The target is a fibronectin type-III domain-containing protein from Streptomyces. The site is a surface of strands and adjoining loops that combines nonpolar patches with several arginines, and the binder is an antibody Fv.

Target sequence: MTVSWDPKDPGDTVTTGYREGGCSGPSTADGPCFVRASGPLLTGNSFTFRSAPGRTVYFRVYAENAAHQKTGSAILTITT

Starting design: VH: QITLKESGPTLVKPTQTLTLTCTFSGFSLDYDLDEVSWIRQPPGKALEWLASIWSSDNKAYNPSLKSRLTVTKDTSKNQVVLTMTNMDPVDTATYYCAREGFDPEVYWGQGTLVTVSS VL: DIQMTQSPSSLSTSVGDRVTITCRASQDIEKFLAWYQQKPGKAPKLLIYDAKYLASGVASRFSGSGSGTDFTFTISSLQPEDVATYFCQQGFDLPLTFGQGTKLEIK

Folding the sequences together gives this model.
């Protein structure tokens, strides 16, 4: 399956890529979100992945700048 | 239930190549949401991250050790393999594999002590 | 590399006491800090992720706070089973790095 997002967020930071992340629930009020620095730095604006059937995933992408500062997107609920 | 176990030699001579296998269950590296990492801990010292491999086969290495490390996976066997060349007595440590998924939990193997000695 | 400096290096205190351990990063790591517990001969166990969130199944007496460079780990009422070494780990940038640890004992 493929998820995609708007390629720019207008803040005053120059985005160098994106990190995949996840959350505990469908909103930040439902629990925390996380991102892993050991993951690939994605240079496009989409991500294709395989997921086991019958899972619910709360996906988030983080825009990262040259200083490794991270800004998270809205949460996308994915049911496989 | 997620479990991981490290296996390989416990004694290695200086200059030899170490090969460690992480065998796991309860998840699969067929899906892009899972990651296995190798971390070591010298006796009485801090943990040191070595390498990570994702189900997408994306890899990351500690820059200080990158020329000596190779990580690979065999998804059909639920295994990740770490190879570390040119072992030295300073590389004596407990070696762990650990899993992170699309959840905030981290699952560790029990670790295996590797002693590098003549 | 981002250096993680932990304080104190060891601590001896009584059951029921409040325990506080600090971790300082050599640069701003935002909230990307985890706290681990490690007992002798065992693998580390994740207690806290993203500076303040409890991992699943972790007792509520454990807590964390902080962001940027200064982080605090607290045990509100020390229990006998909490004897261990505690250390922080930054997840902000590669290489992932760990504090040297704080050895916690009961006197």
């Amino acid at each position: 399956m493929t998820v995609s997002w708007d390629p720019k967020d207008p803040g005053d930071t120059v985005t160098t890529g994106y990190r995949e992340g996840g959350c505990s629930g469908p909103s930040t009020a439902d629990g925390p979100c996380f991102v892993r620095a050991s993951g690939p730095l994605l240079t496009g604006n989409s991500f294709t992945f395989r997921s086991a059937p019958g899972r619910t995933v709360y996906f988030r992408v983080y825009a990262e700048n040259a200083a490794h500062q991270k800004t998270g997107s809205a949460i996308l609920t994915i049911t496989t | 239930q997620i479990t991981l176990k490290e296996s390989g030699p416990t004694l290695v001579k200086p200059t030899q190549t170490l090969t460690l296998t992480c065998t796991f269950s309860g998840f699969s590296l067929d899906y892009d949401l899972d990651e296995v990492s190798w971390i070591r801990q010298p006796p009485g010292k801090a943990l040191e991250w070595l390498a990570s491999i994702w189900s997408s086969d994306n890899k990351a290495y500690n820059p200080s050790l990158k020329s000596r490390l190779t990580v690979t996976k065999d998804t059909s066997k639920n295994q990740v393999v770490l190879t570390m060349t040119n072992m030295d007595p300073v590389d004596t440590a407990t070696y762990y594999c650990a899993r992170e998924g699309f959840d905030p939990e981290v699952y560790w193997g029990q670790g295996t002590l590797v002693t590098v000695s003549s | 590399d981002i250096q993680m400096t932990q304080s104190p290096s060891s601590l001896s205190t009584s059951v029921g006491d409040r325990v506080t351990i600090t971790c300082r990063a050599s640069q701003d790591i935002e909230k990307f800090l985890a706290w681990y517990q490690q007992k002798p001969g065992k693998a580390p166990k994740l207690l806290i992720y993203d500076a303040k969130y409890l991992a699943s199944g972790v007792a509520s007496r454990f807590s964390g706070s902080g962001s940027g460079t200064d982080f605090t780990f607290t045990i509100s009422s020390l229990q006998p089973e909490d004897v261990a070494t505690y250390f922080c780990q930054q997840g902000f940038d590669l290489p992932l790095t760990f504090g040297q640890g704080t050895k916690l004992e009961i006197k």

Numbering runs sequentially along each chain, without an antibody scheme. Binder residues carry the prefix VH or VL, and unprefixed residues belong to the target. At the start, CDR-H1 lies against F47, the stretch from F49 to A52, and V57, and forms a salt bridge with R36. CDR-H2 covers the loop from S38 to P40, CDR-H3 sets a phenylalanine among G21, G22, V57 and F59, and VL meets P32, V35 and H68 to K70. All structures and outcomes here come from computer prediction, with no experimental measurement behind them. Each candidate is compared with the incumbent, the best design so far.

The first candidate changes E to Q at position 30 of VL, in CDR-L1, where the glutamate rests against Q69 and hydrogen-bonds to the K70 backbone. Computed binding goes up, and this candidate becomes the incumbent. Glutamine keeps both interactions, while VH P104 loses touch with F34. The contacts do not explain the gain, though an amide, which can both donate and accept hydrogen bonds, may suit a backbone partner better.

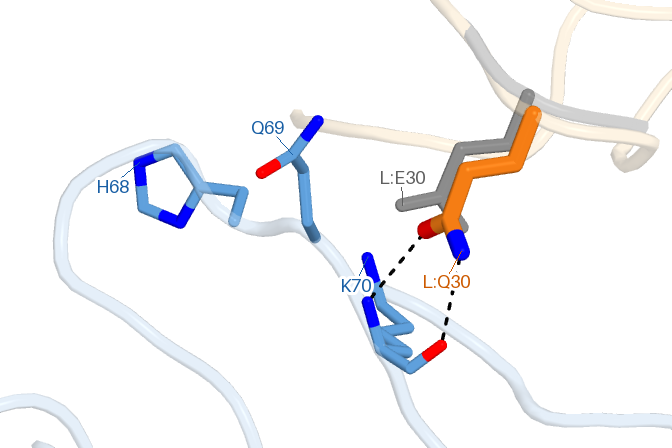
E to Q at VL position 30 beside H68, Q69 and K70, with the old side chain gray, the new one orange and target residues blue. Here and below, any dashes link polar atoms that lie close in one sampled model; some don't hold up in repeat predictions, and the text doesn't count them.

In CDR-H1, VH Y31 lies against R50, S51 and A52. With Y to T at position 31, the design is predicted to bind more weakly, and tyrosine stays. Threonine makes main-chain hydrogen bonds with S51 and A52, which probably cannot replace the broad surface that the ring lays over this loop.

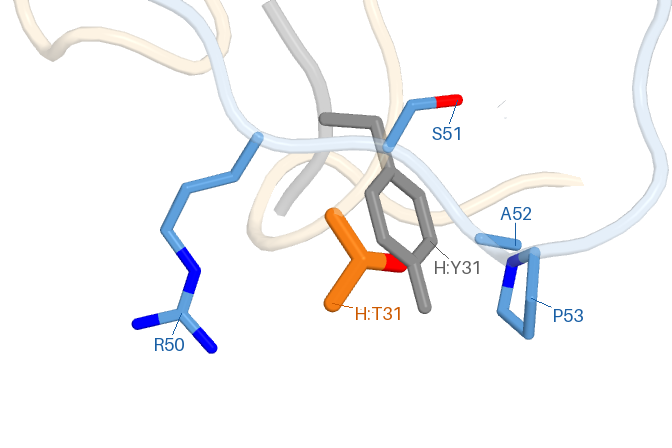
Y to T at VH position 31, with R50, S51, A52 and P53.

Its neighbor VH D32 touches F49 and hydrogen-bonds to the R50 backbone. Changing D to I at position 32 leaves computed binding about level, so the incumbent stands. Isoleucine settles among F47, F49, V57 and F59, and VH D30 gains a salt bridge to R50, but VH Y31 loses R50 and VH L33 loses F49. The added nonpolar contact may merely offset the lost hydrogen bonds and neighboring packing.

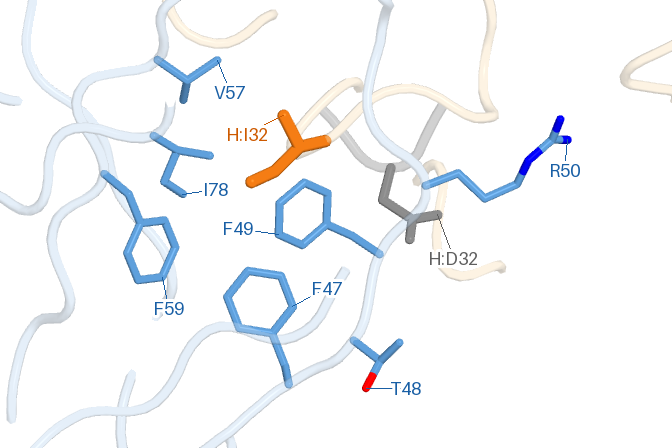
D to I at VH position 32, with F47, F49, R50, V57 and F59.

The next change is D to S at position 93 of VL, a CDR-L3 residue in contact with H68. The prediction hardly moves, and aspartate is retained. Serine also lies against H68, suggesting that this contact does not depend on a negative charge.

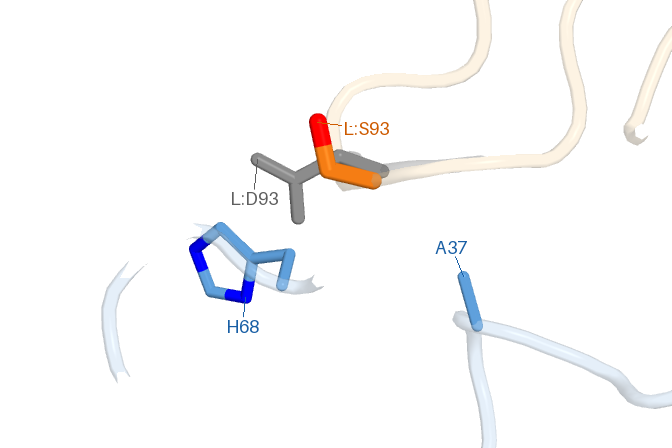
D to S at VL position 93, with A37 and H68.

VH A60, in CDR-H2, only grazes S38. The candidate with A to F at position 60 is predicted to bind more weakly and is set aside. The ring reaches S38, G39 and P40, but packing is lost between VH E35 and R36 and between VH W54 and E20. Added bulk here seems to unsettle neighbors that already fit.

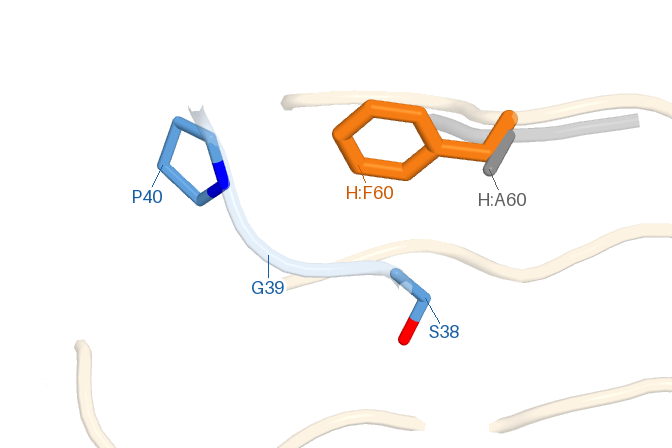
A to F at VH position 60, with S38, G39 and P40.

Back in CDR-H1, D to R at position 30 of VH reverses the charge of a residue whose backbone hydrogen-bonds to R50. Computed binding is essentially unchanged, and the change is not kept. The arginine loses that bond and only brushes R50, so the bond probably contributes little.

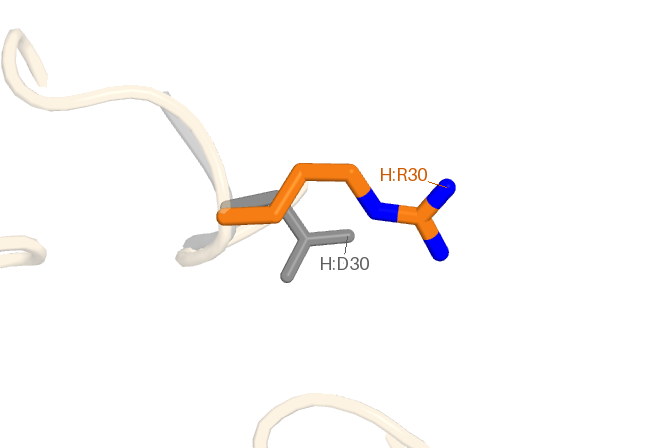
D to R at VH position 30, with no target residue near enough to draw.

VL Q30 contacts Q69 and bonds to the K70 backbone in the incumbent. On changing Q to D at position 30, computed binding goes down, so glutamine remains. Aspartate holds no stable contact with the target, and VH E35 loses its packing against R36. Since glutamate and glutamine both reach K70, the shorter side chain is the likely problem.

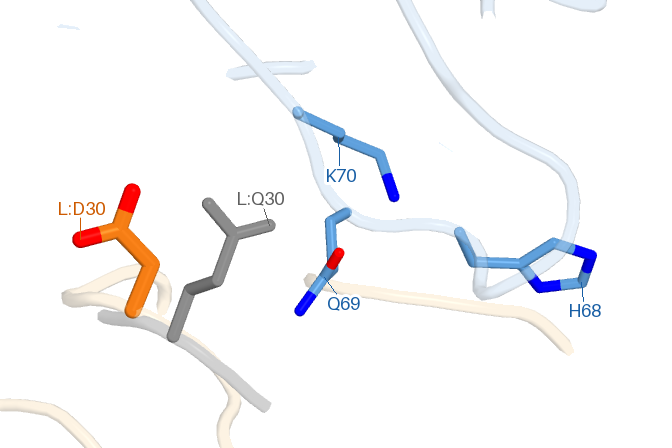
Q to D at VL position 30, with H68, Q69 and K70.

Another candidate makes the change L to N at position 33 of VH, in CDR-H1. The leucine leans on F49 while its backbone hydrogen-bonds to R36. Weaker binding is predicted, and the incumbent holds. Asparagine keeps the backbone bond, adds a bond to E20 and touches F47 instead of F49. Nearby contacts shift: VH F102 picks up E20 and F49, while VH W54 loses E20 and its bond to S38. A polar amide is probably a poor substitute for leucine beside these aromatic residues.

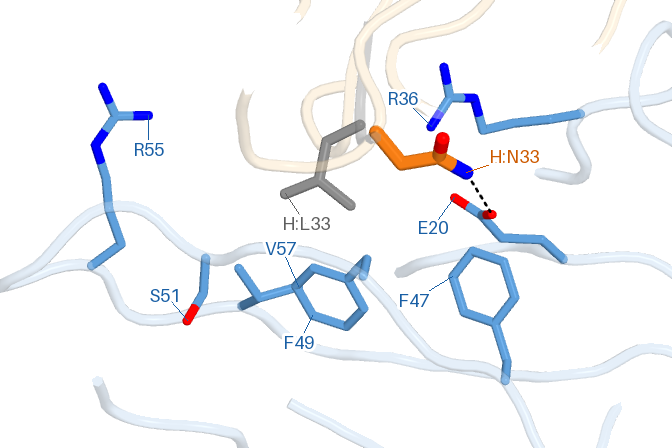
L to N at VH position 33, with E20, R36, F47, F49 and V57.

In CDR-L1, VL F32 sits against V35 and K70. F to Y at position 32 makes no appreciable difference to computed binding and is not carried forward. Tyrosine touches the same residues, which suggests that the ring does the work and the hydroxyl adds little.

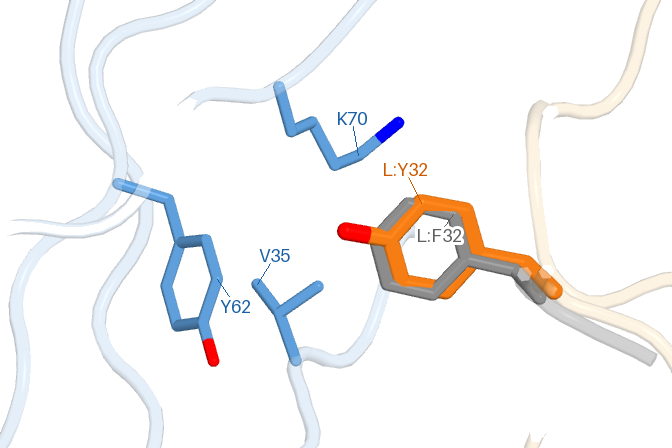
F to Y at VL position 32, with V35, Y62 and K70.

In CDR-H3, E to N at position 100 of VH replaces a glutamate that lies alongside R36. The candidate is predicted to bind about as tightly as the incumbent, which stays. Asparagine still contacts R36, so the negative charge apparently offers little net benefit despite the nearby arginine.

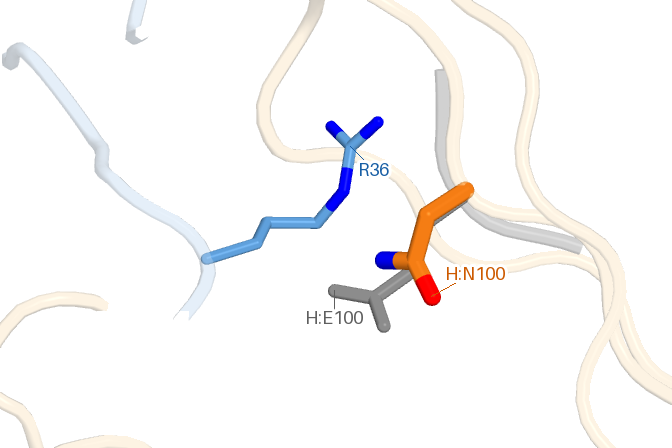
E to N at VH position 100, with R36.

VH F102, in the same loop, nestles among G21, G22, F34, V57 and F59. With F to Y at position 102, computed binding holds roughly steady, and phenylalanine is kept. Tyrosine retains V57 but trades the other partners for R55. Its hydroxyl may favor a more polar setting, though the contacts do not explain why such a shift costs so little.

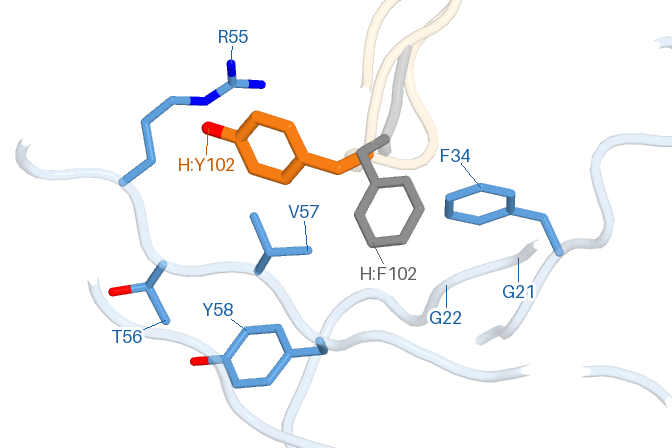
F to Y at VH position 102, with G21, G22, F34, R55 and V57.

The following candidate carries D to K at position 30 of VH, where the aspartate bonds to R50 through its backbone. Predicted binding is much the same, and the incumbent is unchanged. Lysine preserves the backbone bond. Together with the arginine result, this implies that side-chain charge matters little at this position.

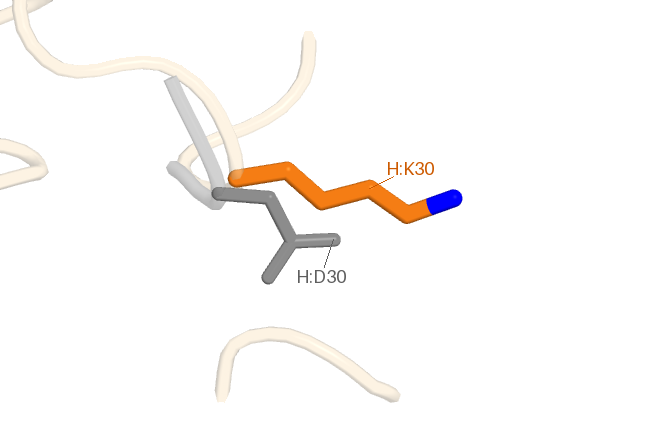
D to K at VH position 30, with no target residue within drawing range.

E to R at position 100 of VH reverses the charge of the CDR-H3 glutamate next to R36. This design is predicted to bind more tightly and becomes the incumbent. The arginine lies against F34 instead, VH P104 gains C23 and S24, and VH F102 exchanges G21 for R55, while VH W54 lets go of S38. Because asparagine removes the negative charge without benefit, the gain plausibly comes from the long side chain reaching F34 and from the loop resettling.

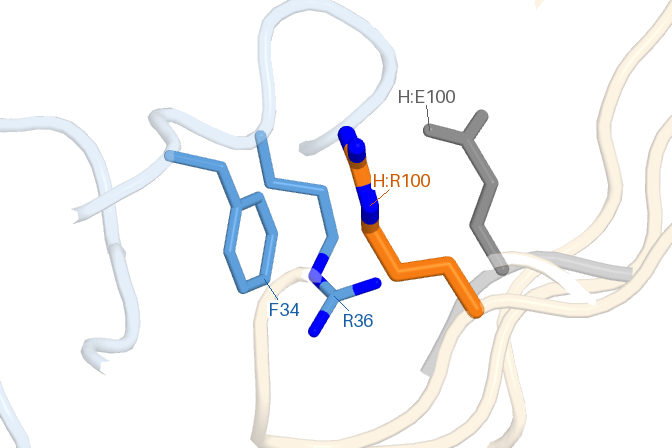
E to R at VH position 100, with F34 and R36.

Further along CDR-H3, VH D103 makes only glancing contact with C23 and F34. After D to F at position 103, computed binding goes down sharply, and the change is discarded. The ring does meet F34, but CDR-H1 rearranges: VH Y31 loses A52, and VH D32 leaves F49 for S51 and R55. A large nonpolar group may disturb how the loops sit, although the contacts alone do not account for so large a drop.

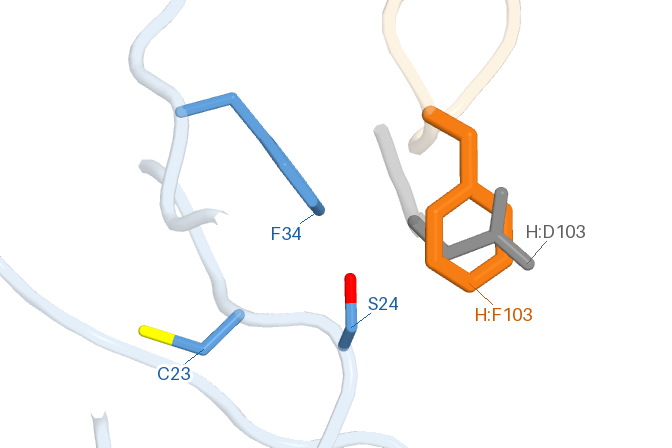
D to F at VH position 103, with C23, S24 and F34.

The adjacent VH P104 touches C23, S24, C33 and F34. With P to G at position 104, computed binding goes up, giving a new incumbent. Glycine scarcely reaches F34, but VH D32 gains a salt bridge to R50 and VH F102 regains G21. Against that, VH G101 loses its backbone bond to R36, some packing at F47 and P40 disappears, and VH R100 comes close to the like-charged R36. Freeing the backbone from proline's ring may allow a better overall fit that outweighs these losses.

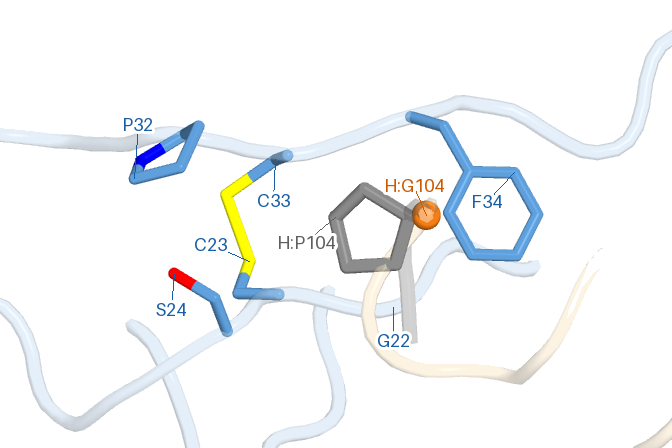
P to G at VH position 104, with C23, S24, C33 and F34.

VH E35, in CDR-H1, forms a salt bridge with R36 and a hydrogen bond with S38. E to D at position 35 leaves predicted binding about where it is, so glutamate stays. The shorter acid keeps the salt bridge but not the S38 bond, and VH Y31 loses A52. The bond to S38 therefore appears dispensable.

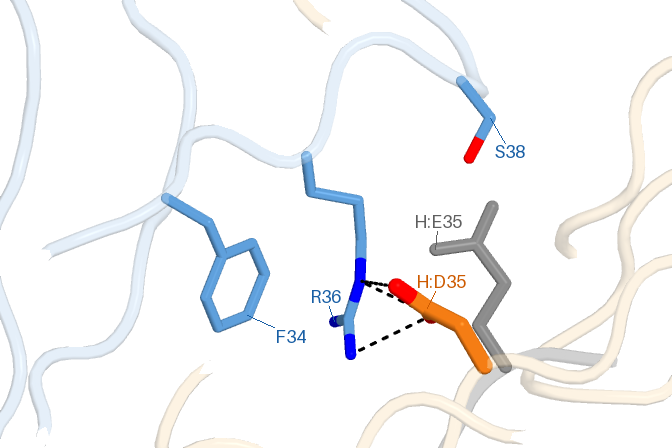
E to D at VH position 35, with F34, R36 and S38.

The best design overall combines E to Q at position 30 of VL with E to R at position 100 and P to G at position 104 of VH. It is predicted to bind far more tightly than the starting design, and its interface is modelled with confidence.

Final design: VH: QITLKESGPTLVKPTQTLTLTCTFSGFSLDYDLDEVSWIRQPPGKALEWLASIWSSDNKAYNPSLKSRLTVTKDTSKNQVVLTMTNMDPVDTATYYCARRGFDGEVYWGQGTLVTVSS VL: DIQMTQSPSSLSTSVGDRVTITCRASQDIQKFLAWYQQKPGKAPKLLIYDAKYLASGVASRFSGSGSGTDFTFTISSLQPEDVATYFCQQGFDLPLTFGQGTKLEIK

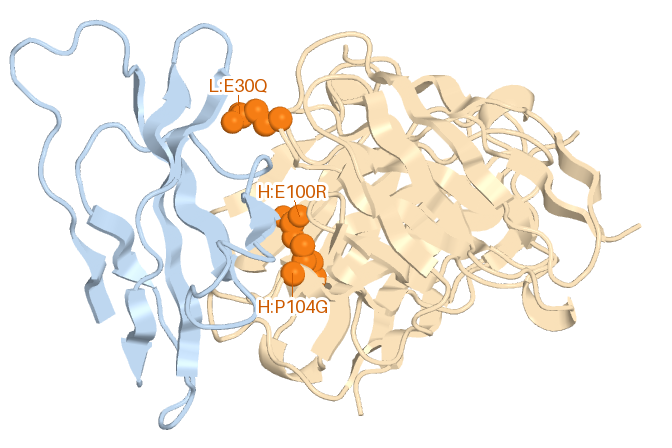
The whole final complex, with the target pale blue, the binder pale orange and side chains that differ from the start as orange spheres.

The predictions favor a binder that covers the target's nonpolar patches and meets its arginines with acids. In CDR-H1, this means an aromatic ring at VH 31 over R50 to A52 and a nonpolar side chain at VH 33 against F49 and V57. Acids at VH 32, 34 and 35 pair with R50, R55 and R36, respectively, although isoleucine is tolerated at VH 32 in an earlier incumbent and VH 34 is untested. VH W54 covers R36 and S38 to P40, beside a position, VH 60, that does better small. In CDR-H3, the favored pattern is arginine at VH 100 against F34, an aromatic ring at VH 102, aspartate at VH 103 and glycine at VH 104. On VL, glutamine at position 30 has the reach for Q69 and K70, and either phenylalanine or tyrosine serves at position 32, while charge seems to matter little at VL 93 or VH 30.

The changes to avoid, by the same predictions, are a bulky ring at VH 60 or especially VH 103, a small polar residue at VH 31 or VH 33, and a short acid at VL 30. A new local contact is worth little here if the surrounding loops fit less well because of it.